Reading a Helical Binder Against a DUF433 Domain

An aspartate stands out in this binding site, because it is the only acidic residue on a surface made mostly of leucine, alanine and valine. The target is a bacterial DUF433 domain-containing protein, and the binder is a small helical protein of 78 residues. Both the structures and the outcomes below are computed by a structural model; they are plausible expectations that no experiment has checked.

Target sequence: MAPERVTVHPNQMNGQPCIRGLRMPVATVLAMLADGMTPNEITANFPDLTLGDITAALRYAAEAVSERTETSRLPGKIG
Starting binder sequence: SKKDARKLKAAKGLLNTLKFLAEEESDDEDYKKALKKAAKKYKKAKTADEAIEIAREELSEKNFKFFEAVLRKMASLQ

Backbone model:
């Protein structure tokens, strides 16, 4: 089950997974970490983002990759 | 190569992030020790493959699979 801290809504950021309560895509959090920003730097620059949100983004990314080992099923409510 | 350098940077950033989050949130002392040891070894890694192998050696199979999955997603964004 996806963490509650990451949501997908059709009307939010073109349906991209986002941190709950924010208009920040998971992909944006991952890109900042990949560019070498630390969690402390990220939360300092985005005060509404918590360490738990960063953890949720990482879990979401890992689950998205592992979907190929589970049944691939898209939610019908986005289309 | 530029592609390898970006992947190496992402691998180092991810490992340091996992270490930081584990120190703040985890009670798993073996996991924290593994991340600390891997982070120390990362200072010598010159390629992405070296960084990935360090993570494979130091992390449990489950934790390495998590690391690898996230790194793959990060690399796809670059």
């Amino acid at each position: 089950m996806a963490p509650e801290r990451v949501t997908v809504h059709p009307n939010q950021m073109n349906g991209q997974p986002c941190i709950r309560g924010l208009r920040m895509p998971v992909a944006t959090v991952l890109a900042m970490l990949a560019d070498g920003m630390t969690p402390n730097e990220i939360t300092a620059n985005f005060p509404d983002l918590t360490l738990g949100d960063i953890t949720a983004a990482l879990r979401y990314a890992a689950e998205a990759v592992s979907e190929r080992t589970e049944t691939s099923r898209l939610p019908g409510k986005i289309g | 190569s530029k592609k390898d350098a970006r992947k190496l940077k992402a691998a180092k950033g991810l490992l340091n992030t996992l270490k930081f989050l584990a120190e703040e949130e985890s009670d798993d002392e073996d996991y924290k020790k593994a991340l600390k040891k891997a982070a120390k070894k990362y200072k010598k890694a010159k390629t992405a493959d070296e960084a990935i192998e360090i993570a494979r050696e130091e992390l449990s199979e489950k934790n390495f699979k998590f690391f690898e999955a996230v790194l793959r997603k990060m690399a796809s964004l670059q």

The binder meets the target with its first and fourth helices. On helix 1, the side chain of Lys9 hydrogen-bonds to the backbone of target Asp35, while Ala10, Thr17, Phe20, Leu21 and Glu24 lie against target residues from Ala34 to Leu51, and Glu25 hydrogen-bonds to target Thr55. On helix 4, Phe66, Ala69, Val70, Lys73, Met74 and Leu77 cover a largely apolar strip running from target Ala27 to Val65. Each variant below is compared with the baseline, the best design so far, which at first is the starting binder.

The first variant changes glycine 13 to alanine, on helix 1. The substitution is predicted to be neutral for binding, and the baseline stays as it was. Gly13 only grazes target Leu33; Ala13 does the same and also comes lightly against target Gly36. One added methyl group at the edge of the contact probably brings too little new surface to matter.

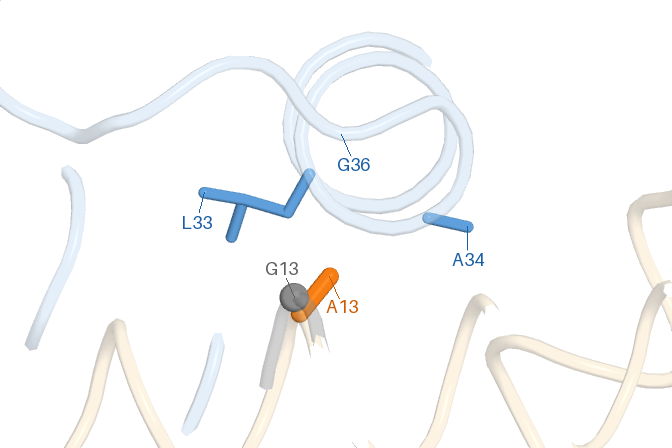
Close-up of glycine 13 to alanine, with the old side chain in gray, the new one in orange and target residues Leu33, Ala34 and Gly36 in blue. The close-ups each come from a single predicted structure, whose polar contacts are dashed; the text follows the consensus of the predictions, so the two can differ.

The next variant combines threonine 17 to isoleucine on helix 1 with phenylalanine 66 to tyrosine on helix 4. The predicted binding outcome, against the baseline, is a large loss, and the pair is not kept. In the baseline, Thr17 touches target Leu33 and Pro39, and Phe66 covers target Leu58, Arg59 and Ala62. With both changes the model no longer places the binder reliably, so no new contacts can be read, and the loss cannot be assigned to either substitution.

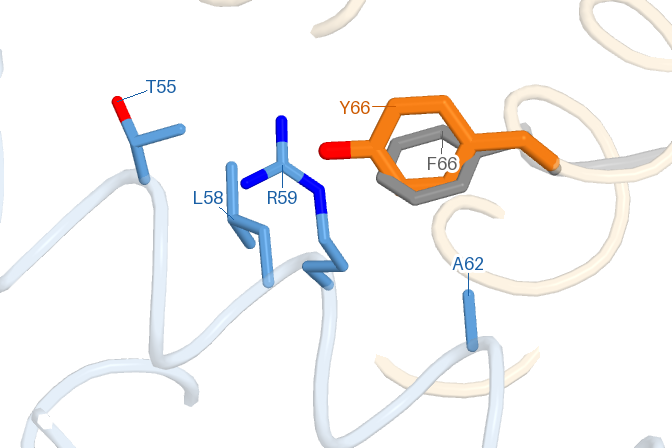
Close-up of phenylalanine 66 to tyrosine, with target residues Thr55, Leu58, Arg59 and Ala62.

Phenylalanine 66 to valine tests the same helix 4 position alone. Compared with the baseline, it is predicted to produce much looser binding, so the baseline stands. Phe66 spans target Leu58, Arg59 and Ala62, whereas Val66 reaches only Ala62. Leu21 picks up target Ile54 and Thr55, but this does not make up the difference. The likely reason is size: valine is too small to replace the broad aromatic ring.

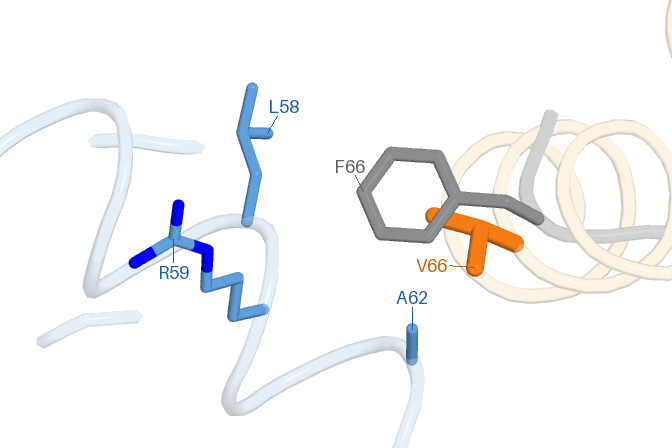
Close-up of phenylalanine 66 to valine, with target residues Leu58, Arg59 and Ala62.

Phenylalanine 66 to methionine offers a longer, flexible side chain. The variant's affinity probably sinks below the baseline, by a clear margin, and the substitution is dropped. Met66 still touches target Ala62 but loses Leu58 and Arg59, even though Leu21 and Glu25 gain contacts nearby. Length without an aromatic ring does not appear to restore the coverage that phenylalanine gives.

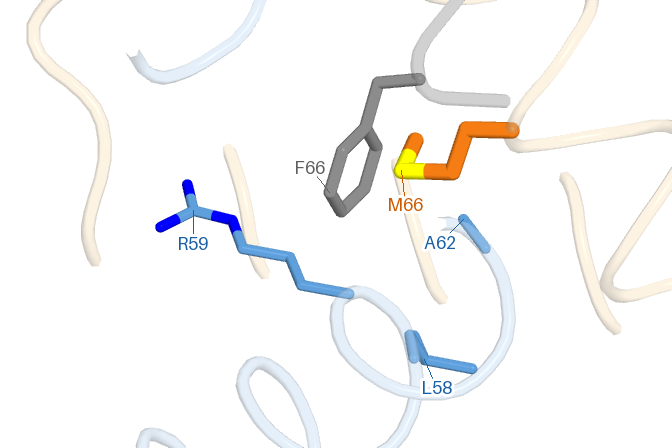
Close-up of phenylalanine 66 to methionine, with target residues Leu58, Arg59 and Ala62.

Phenylalanine 66 to leucine keeps the position apolar and branched. In the model's estimate it makes a binder plainly inferior to the baseline, which is again retained. Leu66 also keeps only target Ala62. Elsewhere on helix 4, Lys73 exchanges target Ala61 for Leu30, and Leu77 gains Ala31. Greasiness alone seems not to be enough here; the flat breadth of the ring is the feature that leucine lacks.

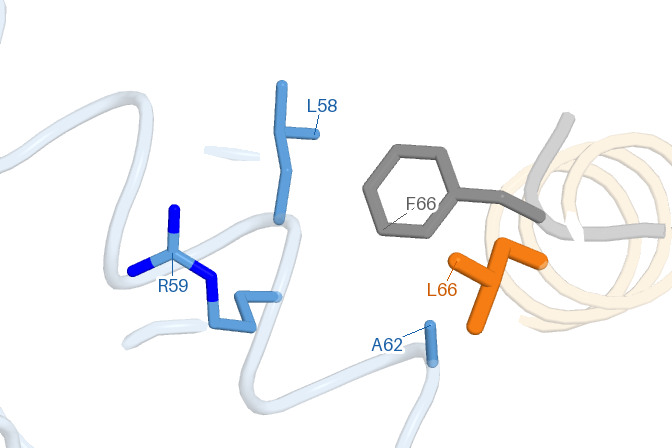
Close-up of phenylalanine 66 to leucine, with target residues Leu58, Arg59 and Ala62.

Two neighbors on helix 1 change next: lysine 9 to arginine and alanine 10 to phenylalanine. With both present, the binder's hold on the target is expected to loosen, and the baseline does not move. Lys9 loses its hydrogen bond to the backbone of target Asp35, and Arg9 finds no lasting partner, although it carries the same positive charge. Phe10 still rests on target Ala34, as Ala10 does. The bulk of Phe10 may disturb the fit, but the pair does not show which change costs more.

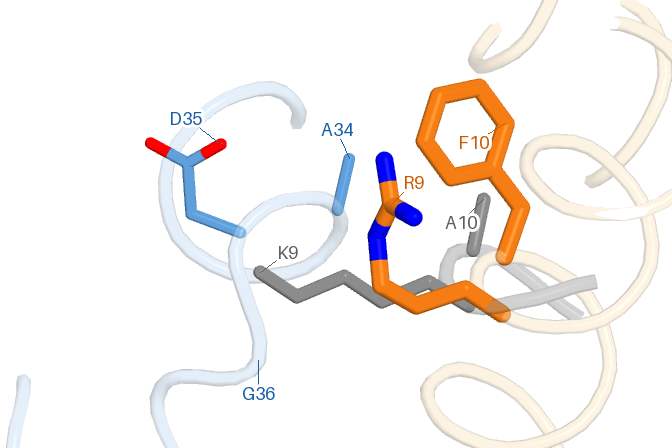
Close-up of lysine 9 to arginine and alanine 10 to phenylalanine, with target residues Ala34, Asp35 and Gly36.

This variant joins glutamate 24 to threonine on helix 1 with leucine 77 to arginine on helix 4. It is predicted to be strongly destabilizing for binding and is set aside. Glu24 lies along target Leu51, and Leu77 sits on target Ala27 and Leu30. The modelled complex loses its definition, leaving no contacts to compare. A charged arginine among apolar residues is a plausible cause, though the threonine may contribute.

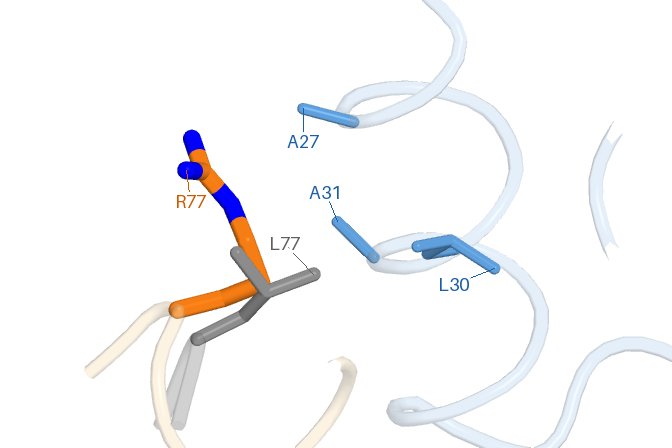
Close-up of leucine 77 to arginine, with target residues Ala27, Leu30 and Ala31.

Lysine 9 to serine and glycine 13 to leucine come together on helix 1. Measured against the baseline, the predicted outcome is a large loss, so neither is carried forward. Ser9 is short and uncharged where Lys9 reaches the backbone of target Asp35, and Leu13 is far bulkier than the glycine beside target Leu33. Either change could be to blame; the model gives no dependable pose from which to decide.

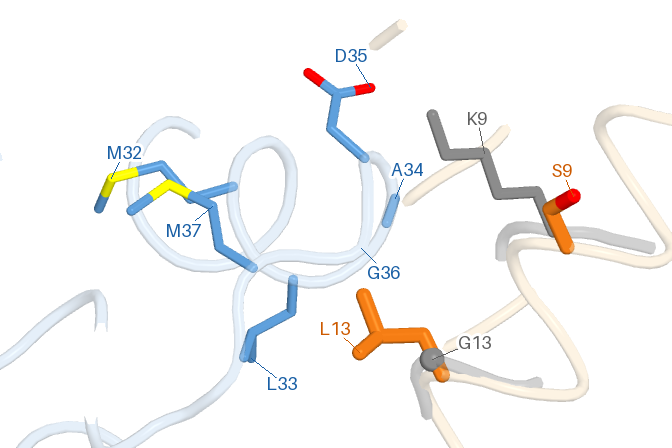
Close-up of lysine 9 to serine and glycine 13 to leucine, laid onto the earlier design's pose, with target residues Met32, Leu33, Ala34, Asp35, Gly36 and Met37.

Glutamate 24 to arginine on helix 1 is paired with valine 70 to proline on helix 4. Compared with the baseline, the pair is predicted to give much looser binding, and the baseline remains. Val70 normally lies on target Leu58 and Ala62, next to Phe66's patch. Proline tends to break helices, which may be why the placement becomes unreliable, but the new charge at position 24 cannot be ruled out.

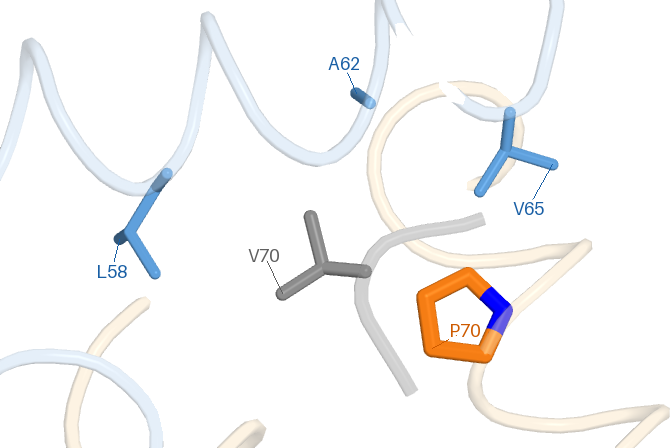
Close-up of valine 70 to proline, laid onto the earlier design's pose, with target residues Leu58, Ala62 and Val65.

Adjacent helix 4 residues change in the next variant: arginine 72 to glutamate and lysine 73 to tyrosine. Its affinity probably rises clearly above the baseline, and both substitutions are carried forward. Lys73 touches only target Ala61, while Tyr73 covers Leu30, Ala61, Ala64 and Val65. Glu72 also rests more firmly on Val65 than Arg72 does. An aromatic side chain plausibly suits this apolar strip better than a charged lysine, though the two changes are not separated.

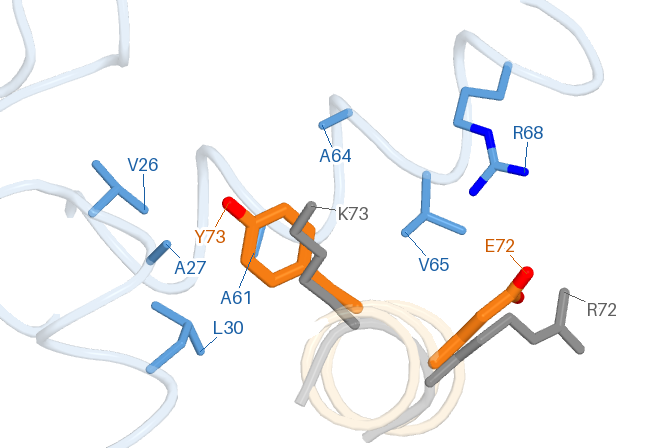
Close-up of arginine 72 to glutamate and lysine 73 to tyrosine, with target residues Val26, Ala27, Leu30, Ala61, Ala64, Val65 and Arg68.

Against this new baseline, leucine 21 to lysine changes the helix 1 residue that lies on target Leu51. It presumably makes the binder far inferior to the baseline, and it is not kept. The model loses a reliable arrangement of the two proteins. Putting a positive charge where an apolar side chain met a leucine is the likely fault.

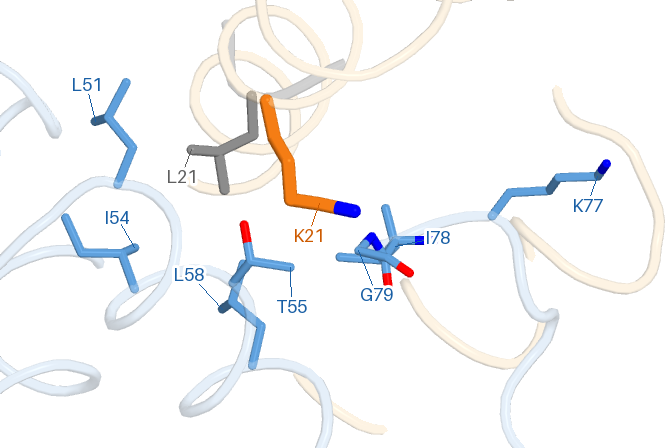
Close-up of leucine 21 to lysine, laid onto the earlier design's pose, with target residues Leu51, Ile54, Thr55, Leu58, Lys77, Ile78 and Gly79.

Leucine 18 to asparagine alters another helix 1 position, one that makes only light contact with target Leu58. With asparagine there, the binder's hold is predicted to loosen greatly, and the baseline stands. The polar amide is a poor match for an apolar neighbor, but so slight a contact does not by itself explain so large a drop.

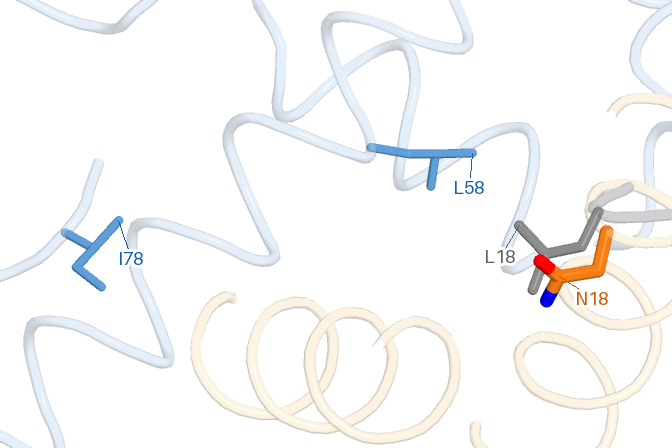
Close-up of leucine 18 to asparagine, with target residues Leu58 and Ile78.

The next variant pairs lysine 9 to arginine with tyrosine 73 to tryptophan. It is predicted to be destabilizing for binding, by a plain margin, and the baseline is unchanged. Arg9 still lies against target Asp35 but lacks the hydrogen bond to its backbone. Trp73 keeps all of Tyr73's contacts and adds target Val26 and Tyr60. More contacts therefore do not bring a better prediction here; the lost hydrogen bond may matter, but the pair leaves this open.

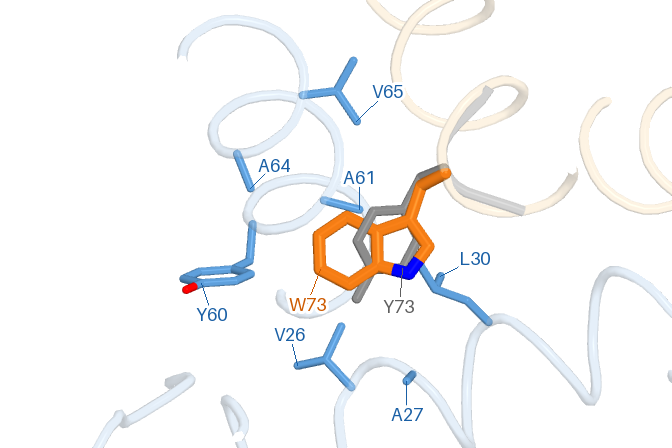
Close-up of tyrosine 73 to tryptophan, with target residues Val26, Ala27, Leu30, Tyr60, Ala61, Ala64 and Val65.

Aspartate 28 to tyrosine, in the loop after helix 1, is joined with tyrosine 73 to isoleucine. The predicted outcome relative to the baseline is a large loss, and both are discarded. Asp28 forms a salt bridge with target Lys77, which an uncharged tyrosine cannot make. Ile73 lacks the aromatic ring that spans target Leu30, Ala61, Ala64 and Val65. Both points fit the result, and neither is isolated.

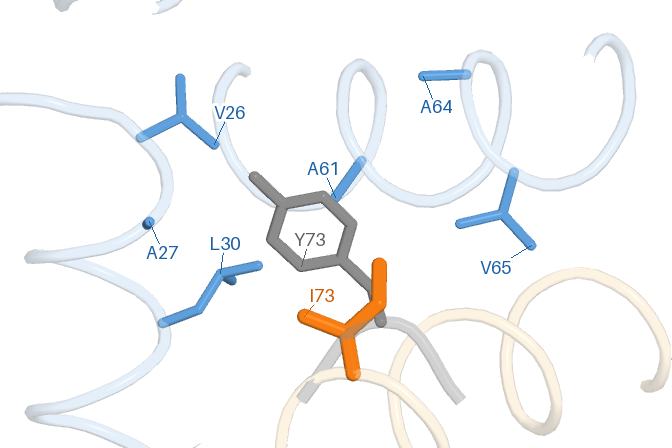
Close-up of tyrosine 73 to isoleucine, with target residues Val26, Ala27, Leu30, Ala61, Ala64 and Val65.

Leucine 21 to alanine and glutamate 24 to tyrosine both fall where helix 1 meets target Leu51. Together they are predicted to produce far looser binding than the baseline, which is kept. Ala21 is probably too small to fill the space of Leu21, and Tyr24 replaces a charged side chain with a bulky ring. With no trustworthy pose, their shares of the loss stay unknown.

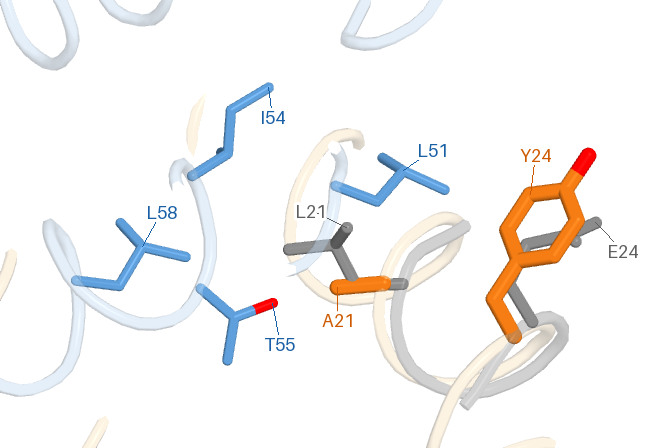
Close-up of leucine 21 to alanine and glutamate 24 to tyrosine, with target residues Leu51, Ile54, Thr55 and Leu58.

Leucine 21 to isoleucine moves a branch of the side chain while keeping its size and apolar character. The variant's affinity probably rises clearly above the baseline, and isoleucine is carried forward. Ile21 still lies on target Leu51. Nearby, Glu25 gives up its hydrogen bond to target Thr55 and rests on Leu51 instead. These contacts do not account for the gain; a better fit of the branched side chain is only a possibility.

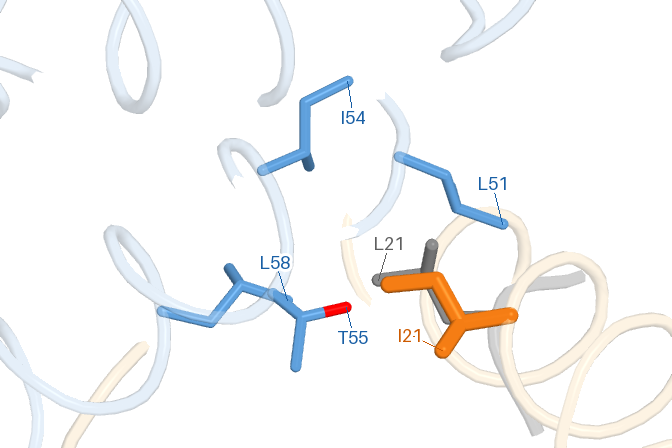
Close-up of leucine 21 to isoleucine, with target residues Leu51, Ile54, Thr55 and Leu58.

The best design overall is this last variant, which carries isoleucine 21, glutamate 72 and tyrosine 73. It is predicted to bind far better than the starting binder.

Final binder sequence: SKKDARKLKAAKGLLNTLKFIAEEESDDEDYKKALKKAAKKYKKAKTADEAIEIAREELSEKNFKFFEAVLEYMASLQ

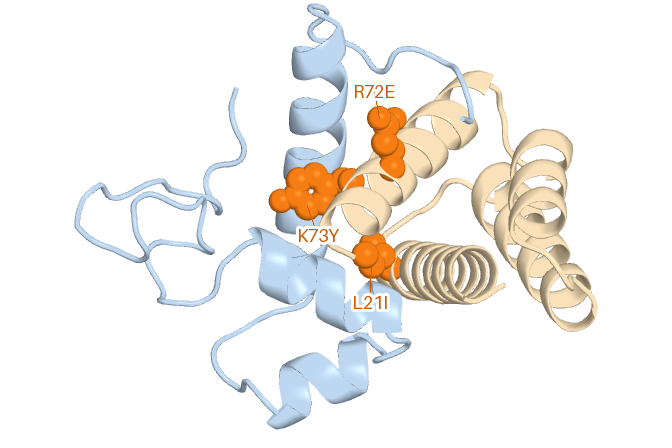
The whole final complex, with the target in pale blue, the binder in pale orange and the side chains that differ from the start as orange spheres.

The predictions favor a binder that lays two helices over this apolar surface and respects its few polar points. Position 66 calls for phenylalanine: valine, methionine and leucine each lose target Leu58 and Arg59, while tyrosine was tried only alongside another change. Position 73 appears to favor tyrosine over lysine, and neither tryptophan nor isoleucine improves on it in the combinations tried. Position 21, facing target Leu51, needs a mid-sized apolar side chain, with isoleucine preferred to leucine and lysine strongly disfavored. Leucine 18 is also best kept, although its contacts do not show why.

Other lessons are less certain because substitutions came in pairs. Lysine 9, with its hydrogen bond to the backbone of target Asp35, seems worth keeping, since every variant that replaces it is predicted to be worse. The same holds for glutamate 24, valine 70 and leucine 77. What the predictions advise against is charge within the apolar strip, small side chains where a broad one is needed, and proline within helix 4.